# Designing a minibinder against ribonuclease VapC47

The target is ribonuclease VapC47, from the PVC group of bacteria.

Target sequence: MTVYLDTSVILRVLFRESNPTPDWGRWAAAYASRLWHTEGLRVVDRMRLNGAINDRQVAQLRREFDRVHRGLHIVSVSERVLARAGDALPTVVGTLDAIHLATALCLRDTTEIDAFLTHDTQLGTAAAAMGFVVHGL

Starting binder sequence: SDEEEEQERIEFLAKKWVKLVDEVKKESGGKGTQDAYLVKALNDLEKEYPDITQKEFKKIIKLVRKELKKQQ

This is the structural model for those sequences.
């Protein structure tokens, strides 16, 4: 099973597990946007600024994010992806969600994607409307 | 003509993409899948040639898949 993961799925795994090595081996391939890493680091920085974690915990989370990043098939945010994200979509999504959906759409032109995984209802609705099988809602 | 220039660009980019796939496959020690090599190589191609349009992409990938099938 080949899947596209939005940032919400990746972060839920990272913040729910004490084990630093996620088990992605259950999927034949897991694709994610390069955007996920930036989005994840923005969350970590907000946690630091809000006083929820200290500098040592930030460093630990960054190492975990890098490990997860190396284990995923990363798709760049190309000009072609950005162009698709700006095109009409069937339902309301914000810009970051549009980039995730466009990444999966462009990726579907290169390889089969069996499911789009997200915990975000708005993004999941848009993905389903574009013909993806959606899980994680 | 503009049509000849377009076709030459499509063929150039397809050859470049195939070459990048070969490089990715070599770097991986042959441990990945063809589709994963295609995606990783495409990241590099689009970084170098960021102005590839969706219309061009559709033509390019057809040539790439044809060439990679011949290598099997």
């Amino acid at each position: 099973m080949t899947v596209y993961l939005d940032t919400s799925v990746i972060l839920r795994v990272l913040f729910r597990e004490s084990n630093p090595t996620p088990d992605w081996g259950r999927w034949a391939a897991a694709y994610a946007s390069r955007l996920w890493h930036t989005e994840g680091l923005r969350v970590v920085d907000r946690m630091r600024l809000n006083g929820a974690i200290n500098d040592r915990q930030v460093a630990q989370l960054r190492r975990e994010f890098d490990r997860v990043h190396r284990g995923l098939h990363i798709v760049s945010v190309s000009e072609r992806v950005l162009a698709r994200a700006g095109d009409a979509l069937p339902t309301v999504v914000g810009t970051l969600d549009a980039i995730h959906l466009a990444t999966a759409l462009c990726l579907r032109d290169t390889t089969e994607i069996d499911a789009f995984l997200t915990h975000d209802t708005q993004l999941g609705t848009a993905a389903a409307a574009m013909g993806f099988v959606v899980h994680g809602l | 003509s503009d049509e000849e220039e377009e076709q030459e660009r499509i063929e150039f980019l397809a050859k470049k993409w195939v070459k990048l796939v070969d490089e990715v496959k070599k770097e991986s020690g042959g441990k990945g899948t063809q589709d994963a090599y295609l995606v990783k190589a495409l990241n590099d191609l689009e970084k170098e040639y960021p102005d590839i349009t969706q219309k061009e992409f559709k033509k390019i990938i057809k040539l790439v898949r044809k060439e990679l099938k011949k290598q099997q």

All structures and binding outcomes here are computed predictions rather than measurements.

## Around the target's Thr110

Step 1 is Val39→Ala, in the binder's second helix, where valine rests against the target's Tyr31, Leu107 and Thr110. In this model, the mutation appears to weaken binding, and the starting sequence remains the working design. The variant has no reliable placement on the target. Alanine is probably too small to fill the space between these three side chains.

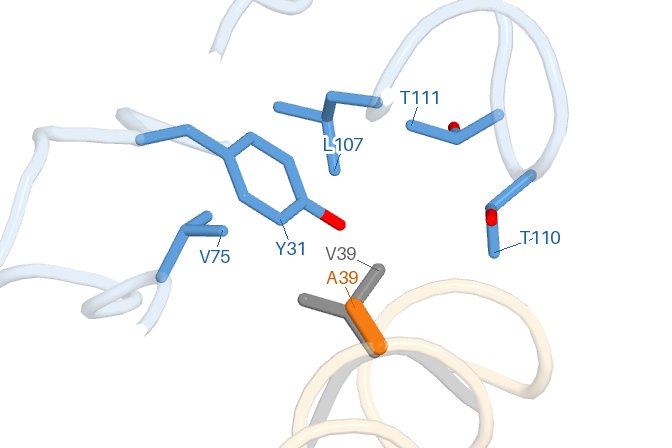
Val39→Ala beside target Tyr31, Leu107 and Thr110, with the old side chain gray, the new one orange and target residues blue. These views use one predicted model apiece and draw its polar contacts as dashes; the description keeps to bonds found in a majority of the models.

Step 2, Ile61→Ala, shortens a side chain in the binder's third helix that touches target Thr110. The predicted effect on affinity is beneficial, and this becomes the working design. Ala61 makes no lasting contact with the target, so the contacts do not explain the gain. Less bulk may let the helices settle more comfortably.

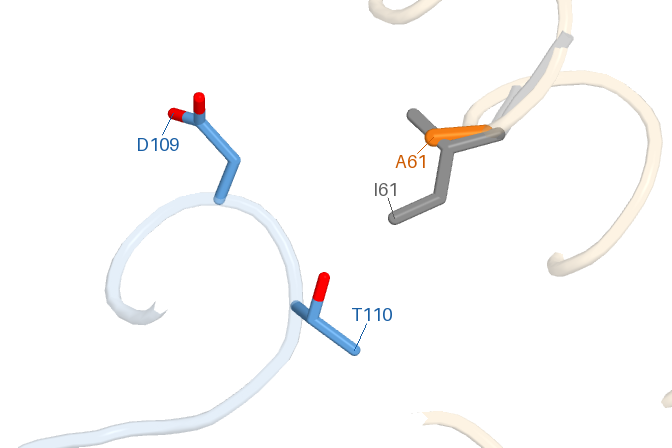
Ile61→Ala near target Asp109 and Thr110.

## Around the target's Arg80

Step 3 is Glu46→Leu. This second-helix glutamate lies against target Ser78 and forms a salt bridge with target Arg80. The computed verdict is strongly detrimental, and the mutation is dropped. No dependable bound arrangement emerges. Leucine offers arginine neither an opposite charge nor a hydrogen-bond acceptor, which likely accounts for the loss.

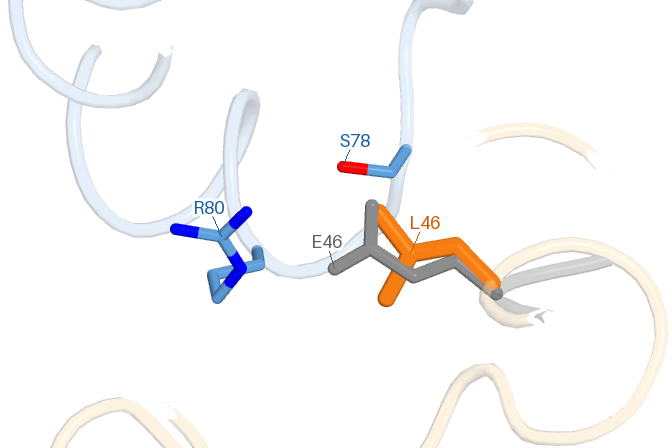
Glu46→Leu, overlaid on the earlier design's pose, with target Ser78 and Arg80.

Step 4 combines Glu27→Ala, Ser28→Ala, Thr33→Ser and Phe57→Ala. Only Phe57, in the third helix, has steady contacts, against target Arg80 and Asp109. When you put all four into the binder, predicted affinity falls, so none is kept. Ala57 reaches Arg80 but loses Asp109, while the binder's Gln54 and Lys58 gain packing against Arg80 and Asp109, respectively. The other three mutated positions still make no steady contact. Lost bulk at 57 is a plausible cause, but this step cannot isolate it.

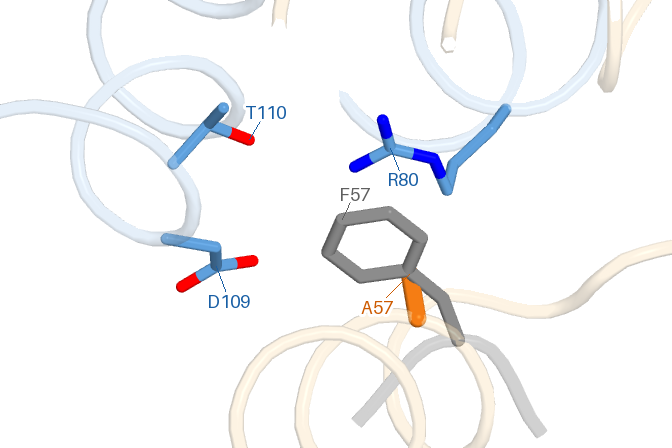
Phe57→Ala with target Arg80, Asp109 and Thr110.

Step 5, Glu46→Gln, returns to the binder's contact with target Ser78 and Arg80. The model suggests much poorer binding, and Glu46 stays. The variant cannot be placed with confidence. Glutamine keeps nearly the same shape and can still hydrogen-bond, so this result and the leucine one together point to the negative charge as the important feature.

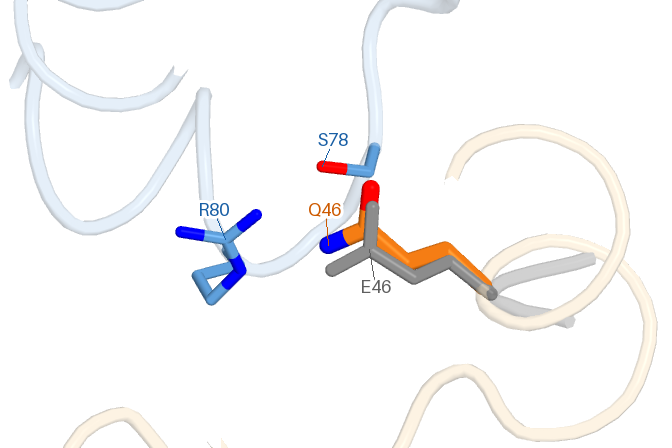
Glu46→Gln, superimposed on the earlier design's pose, with target Ser78 and Arg80.

Step 6 is Leu42→Ile, at a second-helix position that only grazes target Arg80 and Thr110. The expected effect on affinity is severely detrimental, and the working design is unchanged. Ile42 still brushes Arg80 but no longer Thr110, and binder Lys58 gains packing against target Asp109. These small shifts hardly explain the loss. Isoleucine branches closer to the backbone, which may disturb the binder's own packing.

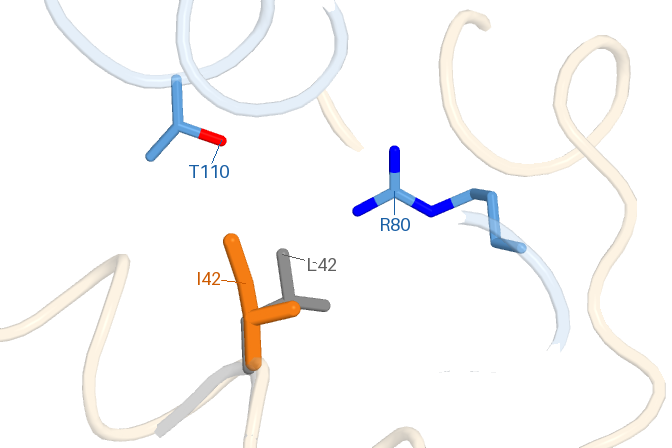
Leu42→Ile near target Arg80 and Thr110.

## Along the binder's second helix

Step 7, Asp35→Glu, lengthens a side chain that touches target Thr111 and hydrogen-bonds to it. The variant is predicted to be far worse and is set aside. Its position on the target is uncertain. Since the charge is unchanged, reach is the likely issue: an extra methylene could carry the carboxylate past its partner.

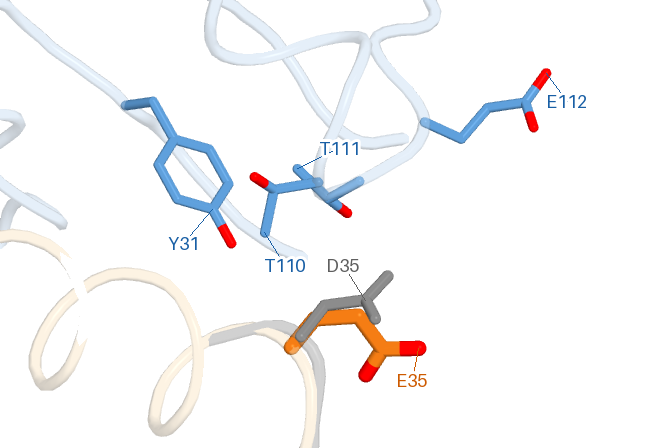
Asp35→Glu among target Tyr31, Thr110, Thr111 and Glu112.

Step 8 is Asn43→Gln. The asparagine hydrogen-bonds to the backbone of target Ile74 and Ser76, and also packs against Ser76 and bonds to its side chain. With glutamine in the binder, predicted affinity falls sharply, so Asn43 stays. The model finds no convincing complex. Backbone groups have little freedom to move, so a longer amide probably cannot meet them in the same geometry.

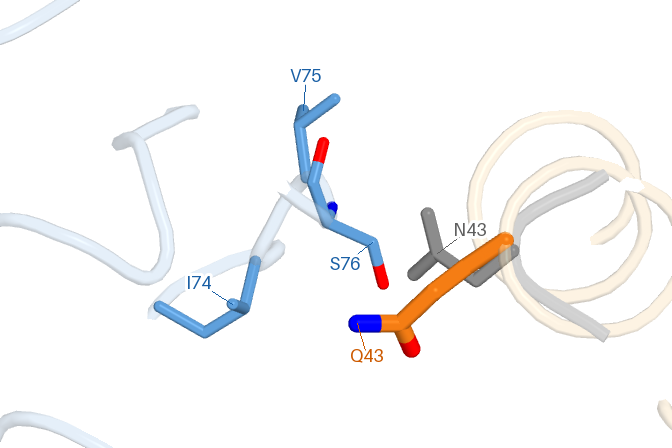
Asn43→Gln, laid over the earlier design's pose, with target Ile74, Val75 and Ser76.

Step 9, Val39→Ile, adds one carbon to the residue facing target Tyr31, Leu107 and Thr110. In this model, the binder appears much worse at binding, and valine is retained. Ile39 touches the same three residues, so the partners alone give no explanation. Given the alanine result, the site seems closely matched to valine's size, with isoleucine crowding it.

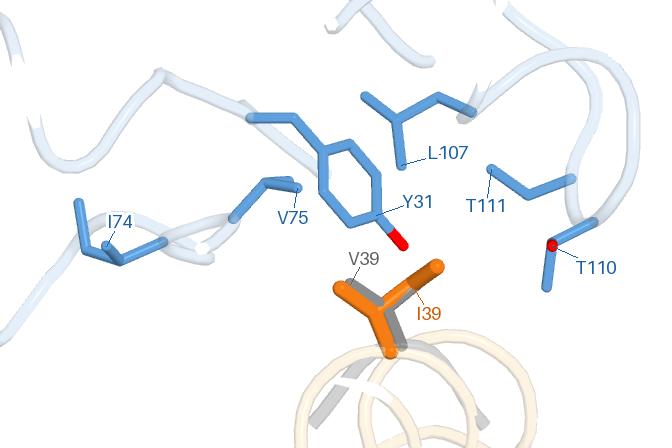
Val39→Ile surrounded by target Tyr31, Val75, Leu107 and Thr110.

Step 10 makes Asp35→Met, Ala36→Glu, Val39→Ser and Lys58→Arg. Beforehand, Asp35 bonds to target Thr111, Ala36 skims target Tyr31 and His73, Val39 fills its usual site, and Lys58 forms a salt bridge with target Asp109. The computed effect on affinity is strongly detrimental, and all four are discarded. There is no trustworthy pose to inspect. Changing positions 35 and 39, both already sensitive, could be enough, though no single mutation can be blamed.

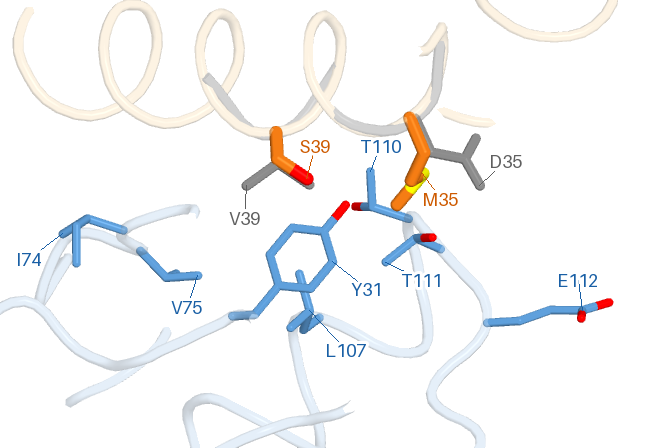
Asp35→Met and Val39→Ser, overlaid on the earlier design's pose, with target Tyr31, Leu107, Thr110 and Thr111.

## The second and third helices and their loops

Step 11 combines Leu38→His, Leu42→Tyr, Ile52→Glu and Phe57→Gln. The first three lightly touch the target: Leu38 at Thr110, Leu42 at Arg80 and Thr110, and Ile52 at Arg80. Phe57 lies against target Arg80 and Asp109. The predicted verdict is a large loss, and the set is not carried forward. No reliable complex results. Replacing four hydrophobic side chains with more polar ones may loosen the binder's core as well as its interface.

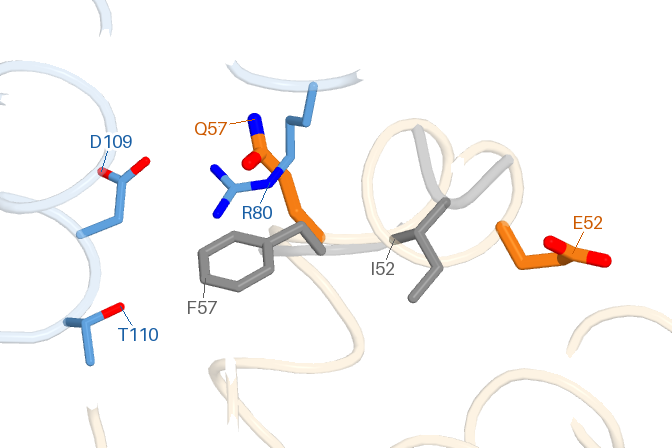
Phe57→Gln and Ile52→Glu, superimposed on the earlier design's pose, with target Arg80, Asp109 and Thr110.

Step 12 is Ala36→Pro, near the start of the second helix, where alanine makes glancing contact with target Tyr31 and His73. When you put proline here, predicted affinity rises, and the variant becomes the working design. Pro36 packs against His73. Binder Trp17 gains contact with target Thr110 and binder Asn43 with target Val75, while Val39 loses its contact with Thr110. Proline is often tolerated in a helix's first turn, where its ring may both stiffen the backbone and supply more packing surface.

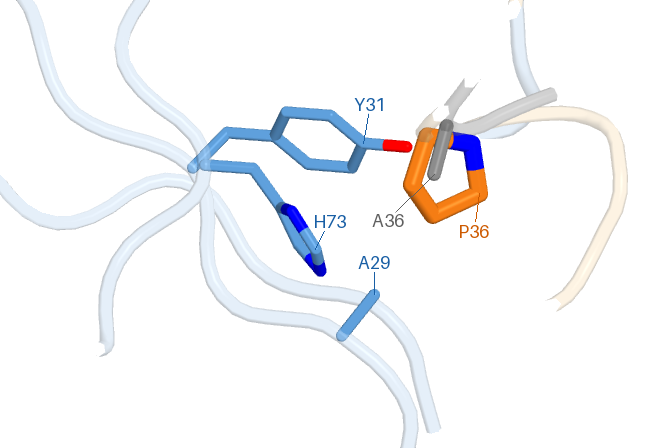
Ala36→Pro beside target Ala29, Tyr31 and His73.

Step 13 brings Thr33→Lys, Asp44→Ile, Gln54→Ser and Phe57→Val. Thr33 and Asp44 have no steady target contact, whereas Gln54 hydrogen-bonds to target Arg80 and Asp109, and Phe57 rests on both. The model suggests better binding, and all four enter the working design. Ser54 and Val57 keep those same interactions, Lys33 brushes target Ala28, and Ile44 makes no steady contact. Binder Pro50 now meets target Glu79, while Asn43 loses target Val75. Smaller side chains at 54 and 57 may permit a closer approach, but the credit belongs to the set.

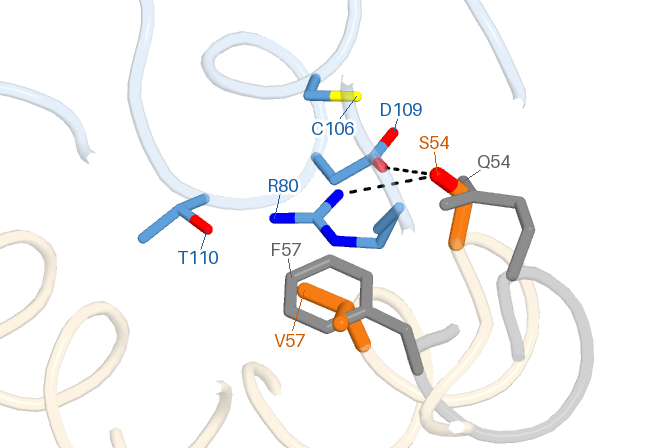
Phe57→Val and Gln54→Ser with target Arg80, Cys106, Asp109 and Thr110.

## Across the binder's three helices

Step 14 is Arg65→Lys, at a third-helix residue that hydrogen-bonds to the backbone of target Thr110. Essentially no effect on affinity is expected, and the working design keeps arginine. Lys65 makes the same bond, suggesting that either long, positively charged donor will serve.

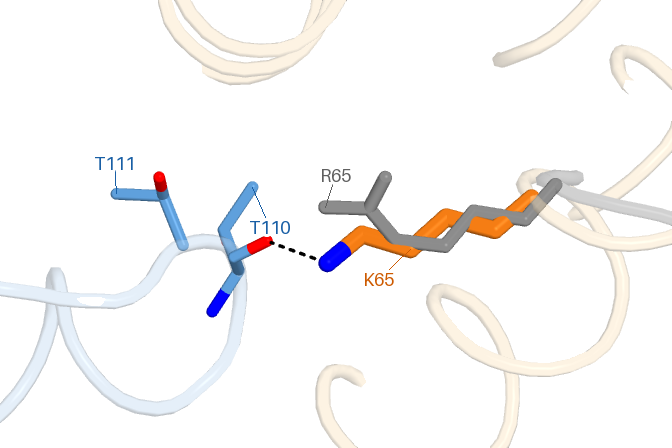
Arg65→Lys near target Thr110 and Thr111.

Step 15, Ser28→Ala, changes a first-helix residue with no steady target contact. The computed verdict is inconsequential, and Ser28 stays. Alanine makes no contact either, so the hydroxyl seems to matter little. This also makes it an unlikely cause of the loss in step 4, although that was an earlier working design.

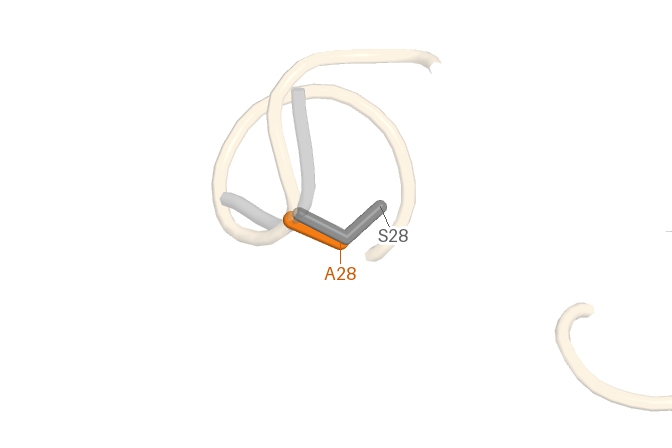
Ser28→Ala, with no target residue near enough to draw.

Step 16 is Glu8→Ala, also in the first helix and also without a lasting target contact. With this mutation, predicted affinity holds about level, and the working design is left as it is. Ala8 is likewise out of contact, and this charge is probably too distant to influence the interface.

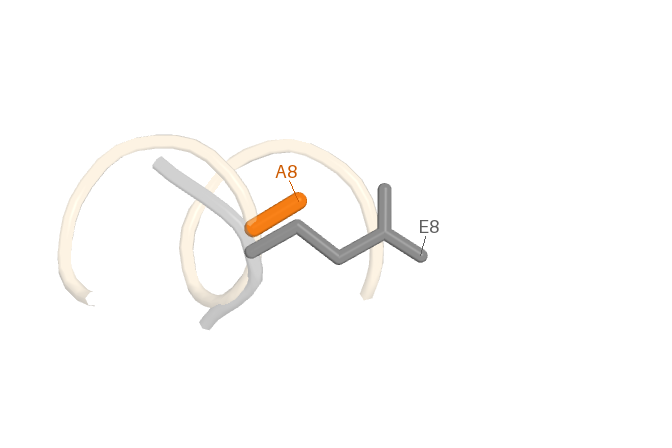
Glu8→Ala, with no target residue within drawing range.

Step 17 combines Glu27→Ala, Lys33→Ala, Val57→Ala and Arg65→Lys. Glu27 has no steady contact, Lys33 grazes target Ala28, Val57 touches target Arg80 and Asp109, and Arg65 bonds to the backbone of target Thr110. In this model, binding appears weaker, so the set is dropped. Ala27 and Ala33 have no steady contact, and Ala57 keeps only Arg80. Lys65 retains its bond and, along with binder Val39, gains packing on Thr110. Three other interactions disappear: binder Trp17 with target Thr110, binder Pro50 with target Glu79, and binder Glu46's hydrogen bond to target Ser78. Lys65 was harmless alone, and Ala57 again looks suspect, but Glu27→Ala accompanies it both here and in step 4, so the cause remains open.

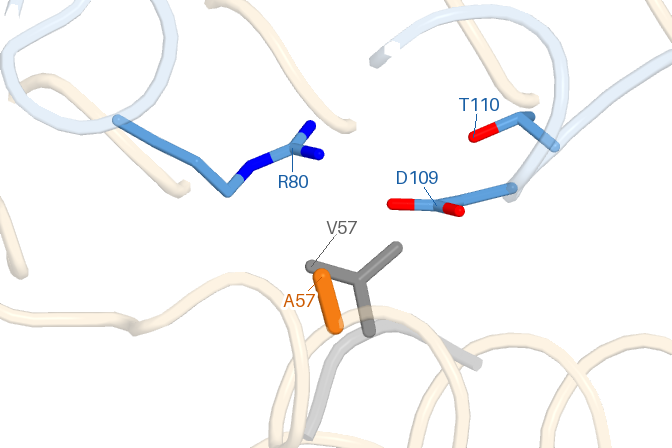
Val57→Ala with target Arg80, Asp109 and Thr110.

Step 18 makes Lys33→Trp, Pro36→Ile, Leu42→Thr and Ser54→Gln. Going in, Lys33 skims target Ala28, Pro36 rests on target His73, Leu42 is the residue that lightly touched target Arg80 and Thr110, and Ser54 bonds to target Arg80 and Asp109. The predicted effect on affinity is strongly detrimental, and none is adopted. The variant has no confident placement. Losing the proline and putting another beta-branched residue at 42 are both plausible contributors, but their effects cannot be separated from the rest.

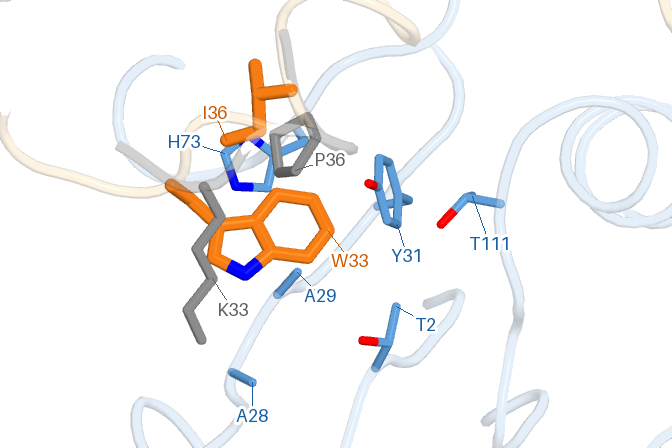
Lys33→Trp and Pro36→Ile, overlaid on the earlier design's pose, with target Ala28, Ala29, Tyr31 and His73.

## The whole interface

The best design is the one from step 13, carrying Thr33→Lys, Ala36→Pro, Asp44→Ile, Gln54→Ser, Phe57→Val and Ile61→Ala. It is predicted to bind far better than the start, with a confidently modelled interface.

Final binder sequence: SDEEEEQERIEFLAKKWVKLVDEVKKESGGKGKQDPYLVKALNILEKEYPDITSKEVKKIAKLVRKELKKQQ

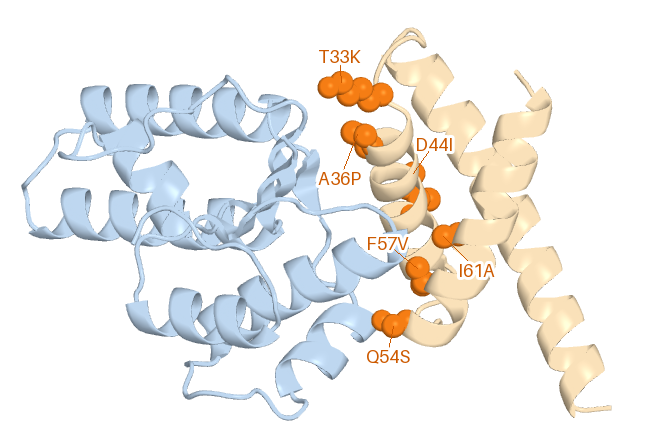
The final complex, with the target pale blue, the binder pale orange and the side chains that differ from the start as orange spheres.

The predictions favor a closely fitted second helix on the binder. It needs a short carboxylate at 35 for target Thr111, valine at 39 against target Tyr31 and Leu107, a short amide at 43 for the backbone of target Ile74 and Ser76, and a negative charge at 46 for target Arg80. Proline is preferred over alanine at 36, against target His73, and leucine is best kept at 42 despite its slight contact.

The third helix appears more adaptable. The favored combination has a small hydrogen-bonding residue at 54 and a medium hydrophobic one at 57, both facing target Arg80 and Asp109, although these two were only tested alongside other mutations. Alanine is preferred over isoleucine at 61, and either arginine or lysine at 65 can reach the backbone of target Thr110.

The predictions argue against lengthening binder residues 35 or 43, resizing 39, neutralizing 46, branching 42 near the backbone, or making several hydrophobic positions polar at once. Against this target, even a conservative mutation at a closely fitted position can carry a large predicted cost.